The target was the urease accessory protein UreE from Gammaproteobacteria: MLTLTERLPQAAPADATLTLPFEVRQKSRFRATLDDGREVGVMLSRGEILRDGQCLQAGDGTVVRVHAAAEAVSTVRGDDGLALARACYHLGNRHVPLQIGAGFARYLHDHVLDDMLRGLGLEVVSEQAPFEPEPGAYGGGHGHTHSHDHSHQHDPAGHAHEH

The starting binder was a nanobody (VHH): EVQLQASGGGFVQPGGSLRLSCAASGYTDNFPYTGWFRQAPGKEREFVSAIERGGDGITYYADSVKGRFTISRDNSKNTVYLQMNSLRAEDTATYYCAPNAGGNIRGAPEEVLYWGQGTQVTVSS

This is the structural model for those sequences.
């Protein structure tokens, strides 16, 4: 069985493709079926979510390009930037993985979240689309910044000069 | 929303050739592949071929058609073609084109949201 062991730093010509939903693309170790039907193992070091267009390489030199699968998502679209910002705030407050693009926000389909946003007056559309959520602030989408306090910690957090 | 329409079917003798066309109206980035599928009377719909809409244009073929069928694309016309050569009686079917949004382009086509009417290919002596 072919085993994909490396993330390539740049796009390369691919020998095959691998179409995966978001839930799988955030793993580093799993079995999958290439789009040509071959069974493969994926055995990567821990890292960022596999993104659409990224290439993986096997020990024999085979290059596989990842595609984000279209999957059931909910999309809030609108020209009103404040309305979109409010949608993103409420979804983020619930720790919902969220894709944010120009003029839209997107999350995995969930009728409870849809109803919440519609209750706020927002238009929500169910559709099939690739899902590429924002990474977490520390590069992993983790919502656990457990700062135990180290008492007197007032300095290393430089405040950034704003832009 | 994308609409796909297959055309170009007909009657042909064994060993003959046909070229099918799949014209898209509308545009979507949501579907990385355009696929050809076929269904013979009394059989399940089966995968024939697929082509990436972007990237390198990587192609896939069912084993039963490899070497005889060639899929290609003309992105300027939003059209995908299936050149079918060395046709056999078992190629007789209604041929459909569809976007392929799911991960398993070779398996069951439940990810396909719309199949269209298809185009009939009949191979008979």
């Amino acid at each position: 069985m072919l085993t994909l062991t490396e993330r390539l730093p740049q796009a390369a010509p691919a020998d095959a493709t691998l179409t995966l939903p978001f839930e799988v693309r955030q793993k580093s170790r799993f079995r999958a079926t290439l789009d040509d039907g071959r069974e493969v193992g994926v055995m990567l070091s821990r890292g960022e979510i596999l993104r659409d267009g990224q290439c993986l390489q096997a020990g024999d030199g085979t290059v596989v390009r990842v595609h984000a699968a279209a999957e059931a998502v909910s999309t809030v679209r609108g020209d009103d930037g404040l309305a979109l910002a409010r949608a993103c705030y409420h979804l983020g407050n619930r720790h919902v993985p969220l894709q944010i693009g120009a003029g839209f926000a997107r999350y995995l389909h969930d009728h409870v979240l849809d109803d919440m946003l519609r209750g706020l007056g927002l238009e929500v559309v169910s559709e099939q689309a690739p899902f590429e959520p924002e990474p977490g602030a520390y590069g992993g989408g983790h919502g656990h910044t457990h700062s135990h306090d180290h008492s007197h910690q007032h300095d290393p957090a430089g405040h950034a000069h704003e832009h | 929303e994308v609409q796909l329409q297959a055309s170009g079917g007909g009657f042909v003798q064994p060993g003959g050739s046909l070229r099918l066309s799949c014209a898209a109206s509308g545009y979507t980035d949501n579907f990385p592949y355009t696929g050809w599928f076929r269904q013979a009377p009394g059989k399940e719909r089966e995968f024939v071929s697929a082509i990436e809409r972007g990237g390198d244009g990587i192609t896939y073929y069912a084993d039963s058609v490899k070497g005889r069928f060639t899929i290609s694309r003309d992105n300027s016309k939003n059209t995908v073609y299936l050149q079918m050569n060395s046709l056999r009686a078992e190629d007789t079917a209604t041929y459909y084109c569809a976007p392929n949004a799911g991960g398993n382009i070779r398996g069951a086509p439940e990810e396909v949201l719309y199949w269209g009417q298809g185009t009939q290919v009949t191979v008979s002596s």

The site lay across several UreE strands and their neighbouring loops. It offered small residues such as A14, A16, T17 and A70, an acidic pair at D35 and D36, and the side chains of R65 and H67. Numbering runs sequentially along each chain, without an antibody scheme. All the structures and binding effects described here came from computation, and none was measured.

The first trial, D29L/N30V/Y33N, changed the binder's CDR1 loop. D29 grazed target P130, N30 rested against target A129 and P130, and Y33 hydrogen-bonded to target T17 and D35 while leaning on H67. The set was worth a look, because it impaired predicted binding. No reliable bound arrangement emerged. Losing the aromatic ring may have mattered, but the three mutations were not separated. The starting sequence remained the working design, the best so far and the base for the next trial.

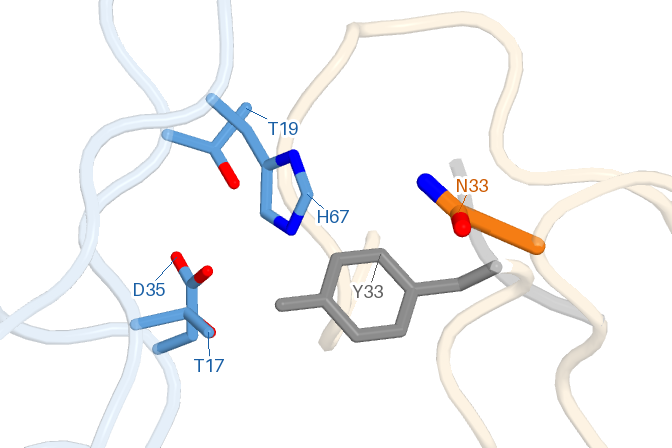
Y33N overlaid on the earlier pose near target T17, T19, D35 and H67, with the old side chain gray, the new one orange and target residues blue. These views use one predicted model apiece and draw its polar contacts as dashes; only those that persist from model to model count as bonds in the text.

Next came G102D/G103T/I105L in CDR3. Both glycines brushed target T19, G103 also brushed target D35, and I105 lay against that same aspartate. Set against the working design, the variant had inferior predicted binding and was dropped. Its placement was uncertain, though the loop may have needed the small size or flexibility of its glycines.

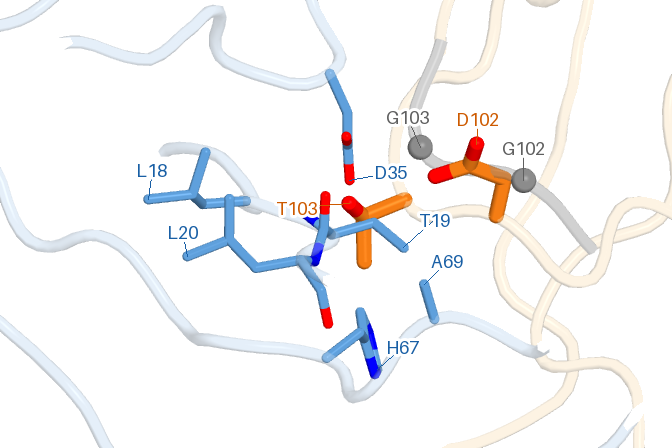
G102D and G103T overlaid on the earlier pose, with target residues including T19, D35 and H67.

G54R put a long, positive side chain in CDR2, where the glycine had made no lasting contact with UreE. Due to this mutation, the modelled interaction was undermined, and the working design stayed as it was. There was no dependable pose to show why arginine fared poorly in this sequence.

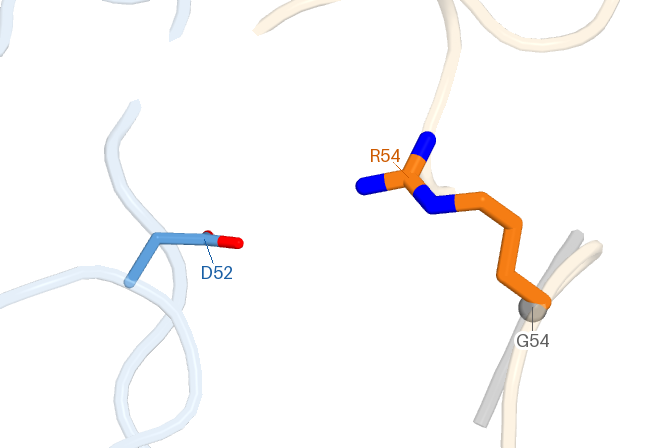
G54R overlaid on the earlier pose beside target D52.

Y33F/R53S/I105L touched all three CDRs. Y33 had its hydrogen bonds to target T17 and D35 and its contact with H67, R53 had no regular partner, and I105 sat against target D35. With these swapped in, the nanobody ended up a stronger predicted binder and became the working design. F33 packed against target T17, D35 and H67, L105 kept the D35 contact, and S53 stayed clear of the target. The tyrosine's hydrogen bonds thus seemed dispensable when the ring remained, although no single mutation could be credited with the gain.

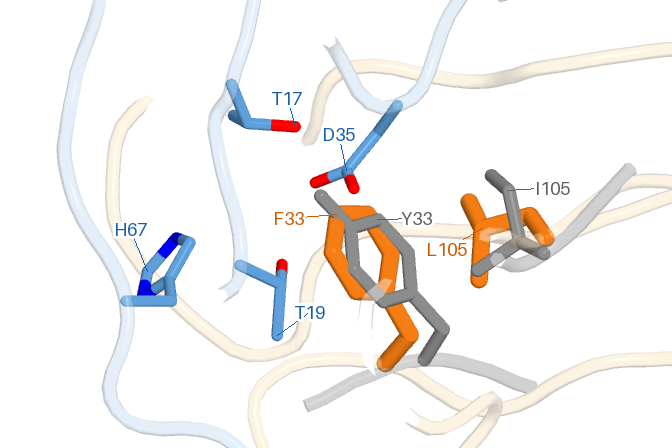
Y33F and I105L with target T17, T19, D35 and H67.

N100D altered a CDR3 residue that lightly touched target A69 and A70. This small change deserved attention, because it severely impaired predicted binding, leaving no trustworthy pose. Aspartate has nearly the shape of asparagine, so the added negative charge or the lost hydrogen-bond donor was the likely cause. It was not kept.

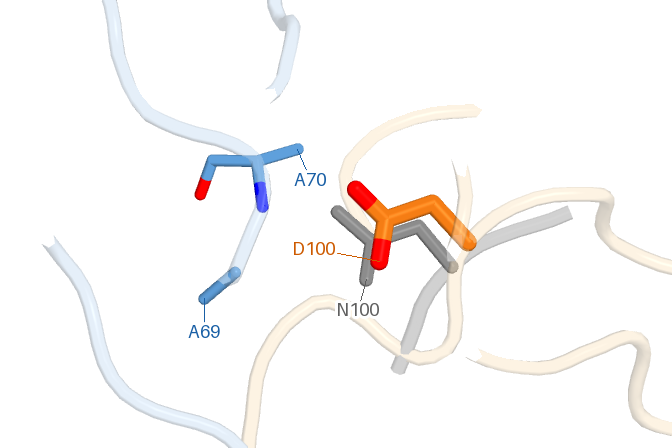
N100D overlaid on the earlier pose near target A69 and A70.

In F31I/G103E/Y114H, the CDR1 residue F31 had been resting on target A70 and P130. In CDR3, G103 skimmed target T19 and D35, and Y114 skimmed target E127 and Q128. Compared with the working design, predicted binding proved far inferior, and the variant could not be placed reliably. Isoleucine may have covered less surface than the ring, and glutamate may have been repelled by target D35, but neither effect was isolated.

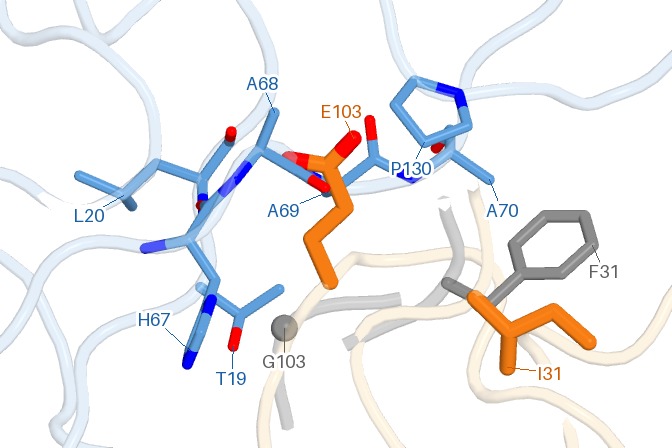
F31I and G103E overlaid on the earlier pose, with target residues including T19, A70 and P130.

P32Q/F33N/G103S replaced two CDR1 residues that lay against target H67, with F33 also covering target T17 and D35, along with the CDR3 glycine near target T19. These mutations badly undermined the computed interaction and were discarded. No convincing pose was found. Both variants carrying asparagine at binder position 33 had now lost ground, which suggested a need for the ring, though each had other mutations too.

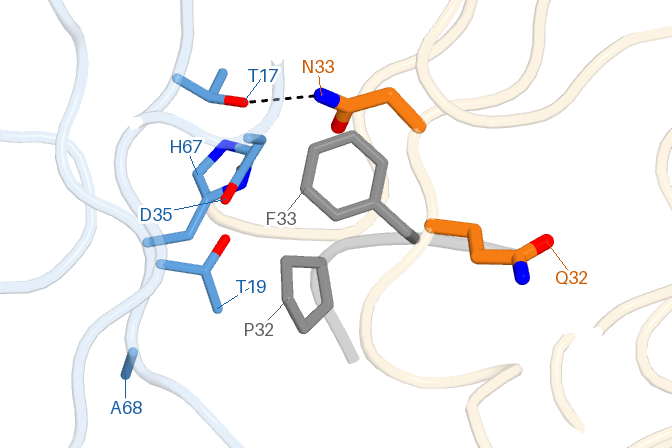
P32Q and F33N with target T17, T19, D35, H67 and A68.

G54R was then tried on the working design carrying Y33F/R53S/I105L, where G54 still lacked a steady partner. With arginine swapped in, the nanobody ended up a far stronger predicted binder, and this became the working design. R54 formed a salt bridge with target D52 and a hydrogen bond to the backbone of target A68. The pose shifted, and binder N30 gained a hydrogen bond to the backbone of target Q128 and packing against A129.

The same mutation had therefore given opposite results in two backgrounds. Perhaps removing the neighbouring positive charge of binder R53 let R54 settle against the acidic target residue, but any of the three earlier mutations could have contributed.

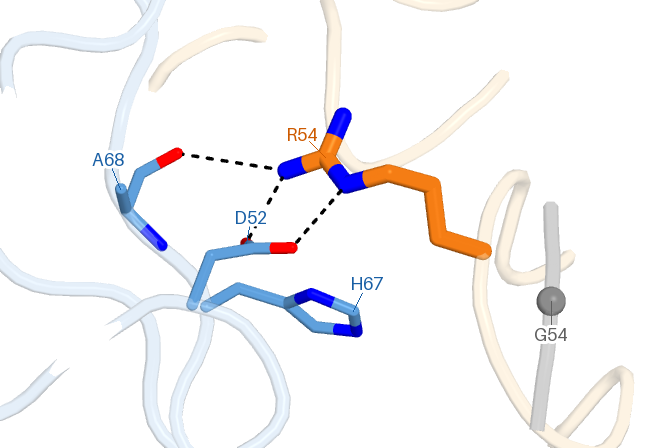
G54R with target D52, H67 and A68.

I58M changed a CDR2 residue nestled against target A14, A16 and T17. It was instructive, because even this conservative swap impaired predicted binding. M58 lay against target D15 and A16 instead. Binder R106 gained a hydrogen bond to the backbone of target D36, but binder N30 and D56 lost theirs to the backbones of target Q128 and A14, respectively. Compact, branched isoleucine probably fitted this patch better than flexible methionine, and it was retained.

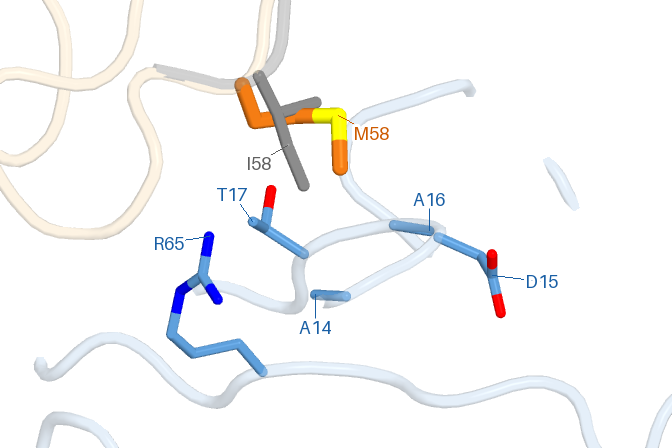
I58M with target A14, D15, A16, T17 and R65.

R106K/P109V/E111R lay further along CDR3, where R106 just reached target D36 and the other two had no consistent contact. Set beside the working design, the variant was about equal in predicted binding, and it was not adopted. None of the new side chains engaged UreE steadily, although the backbone of binder G103 gained a hydrogen bond to target D35 and binder N104 met target T33. These positions probably tolerated change because they were peripheral.

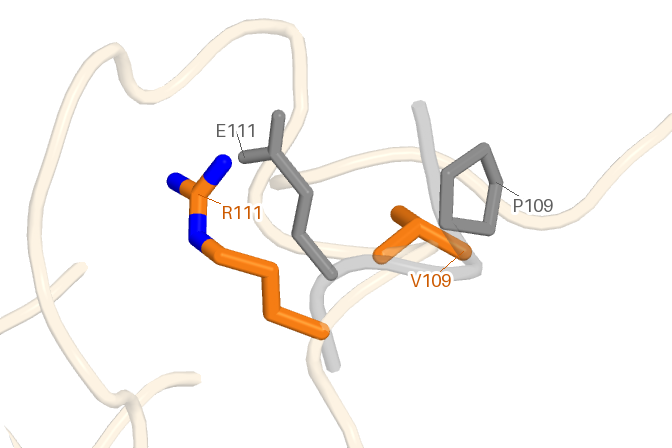
P109V and E111R, with no target residue near enough to be drawn.

I58P returned to the isoleucine that covered target A14, A16 and T17. Due to the proline, the predicted interaction was greatly undermined, and no firm pose remained. Proline has less reach, restricts the backbone and lacks an amide hydrogen, so it may have spoiled both the packing and the local shape.

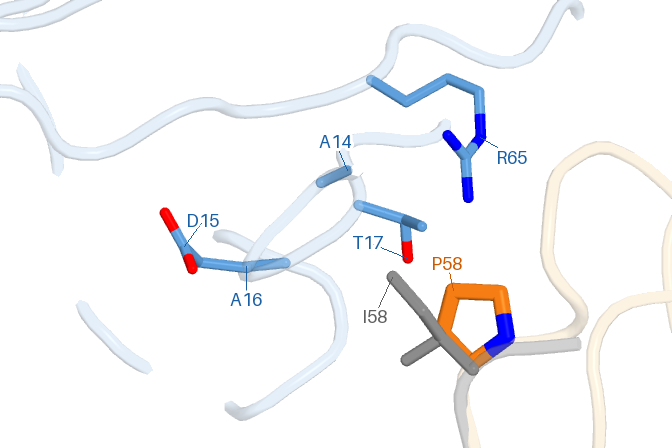
I58P overlaid on the earlier pose near target A14, D15, A16, T17 and R65.

G103Q/L105Q/L113I changed three CDR3 residues: G103, at the edge of target T19 and D35; L105, against target D35; and L113, against target Q128. Swapping these in left a much weaker predicted binder. Q103 hydrogen-bonded to the backbone of target T33, but Q105 only grazed target D35 and D36, and I113 made no lasting contact. Binder N30 also lost its bond to target Q128. One new hydrogen bond apparently could not repay those losses.

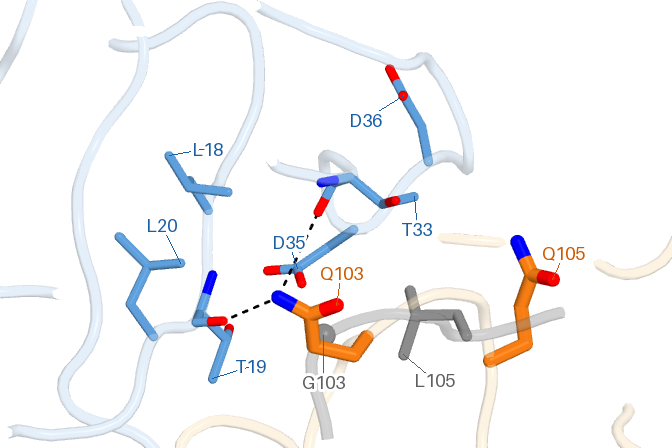
G103Q and L105Q with target residues including T19, T33, D35 and D36.

F33Y/G55I/G102S restored the hydroxyl to the ring lying on target T17, D35 and H67, and replaced glycines that brushed target R65 (G55, in CDR2) and T19 (G102, in CDR3). The combination merited a look, because it sharply impaired predicted binding. Its pose was unresolved. Since tyrosine had been accommodated in the starting design, crowding at the glycine positions was a plausible cause, though an unproven one.

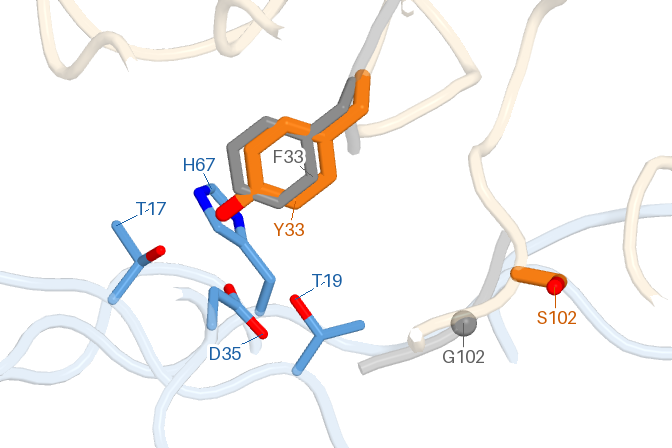
F33Y and G102S overlaid on the earlier pose near target T17, T19, D35 and H67.

E52D/R54D/G103S altered both the glycine near target T19 and two charged CDR2 residues. Binder E52 had a salt bridge with target R65 and a hydrogen bond to H67, while binder R54 held target D52 and the A68 backbone. Against the working design, computed binding was far inferior, with no credible pose. Aspartate at position 54 would likely face a like charge on target D52, and the shorter acid at binder position 52 may have struggled to reach its partners.

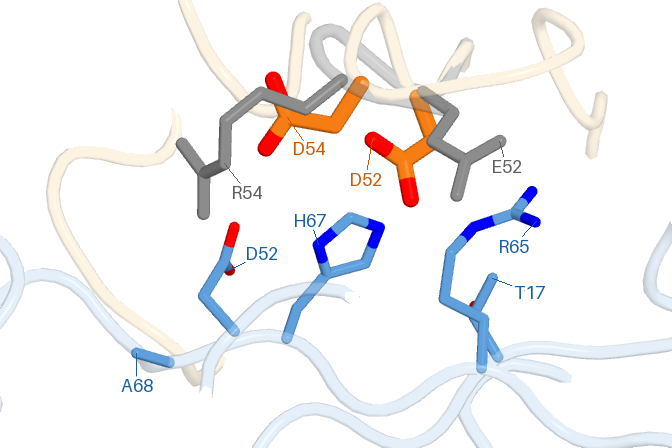
Binder E52D and R54D overlaid on the earlier pose near target T17, D52, R65, H67 and A68.

L105K put a positive charge in place of the CDR3 leucine resting on target D35. Owing to this mutation, the predicted interaction was weakened, and leucine stayed. K105 formed no salt bridge or other steady contact, and binder N30 lost its hydrogen bond to target Q128. Despite the nearby acids, the flexible lysine may have preferred water, giving up the packing that leucine supplied.

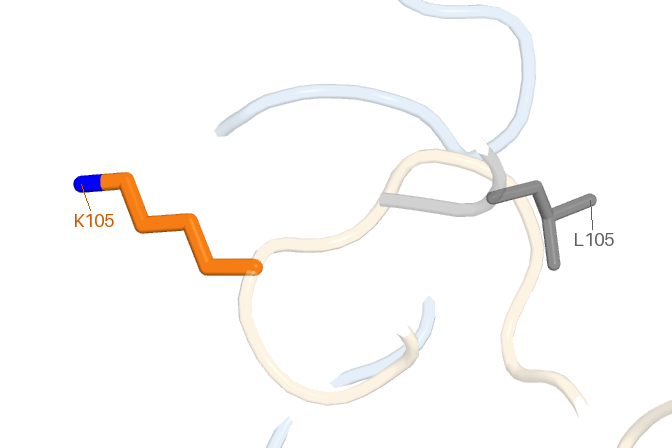
L105K, with the old binder overlaid on the new pose and no target residue near enough to be drawn.

The best design overall carried Y33F/R53S/G54R/I105L: EVQLQASGGGFVQPGGSLRLSCAASGYTDNFPFTGWFRQAPGKEREFVSAIESRGDGITYYADSVKGRFTISRDNSKNTVYLQMNSLRAEDTATYYCAPNAGGNLRGAPEEVLYWGQGTQVTVSS

Its predicted binding was far better than that of the starting nanobody, and its interface was modelled with moderate confidence.

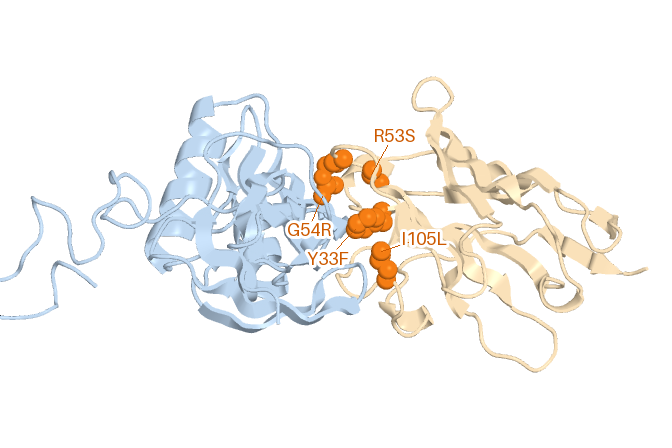
The whole final complex, with the target pale blue, the binder pale orange and the side chains that differ from the start as orange spheres.

The predictions favored a binder whose CDR2 matched the target's charges: E52 and D56 facing target R65, and R54 reaching target D52, with the caveat that this arginine helped only once Y33F/R53S/I105L was present. In CDR1 they favored rings, with F31 on target A70 and Q128, and P32 and F33 on target H67, next to the N30 hydrogen bond to the target Q128 backbone. Branched hydrophobic side chains supplied further packing, I58 on target A14, A16 and T17, L105 on target D35 and L113 on target Q128. The binder's framework Y60, never varied, hydrogen-bonded to target T17.

The clearest things to avoid in the binder, according to the predictions, were methionine or proline at 58, aspartate at 100 and lysine at 105. Combined mutations also cautioned against losing the CDR1 rings, placing an acid at 54 or enlarging the glycines at 55, 102 and 103, while positions 106, 109 and 111 appeared to leave room for change.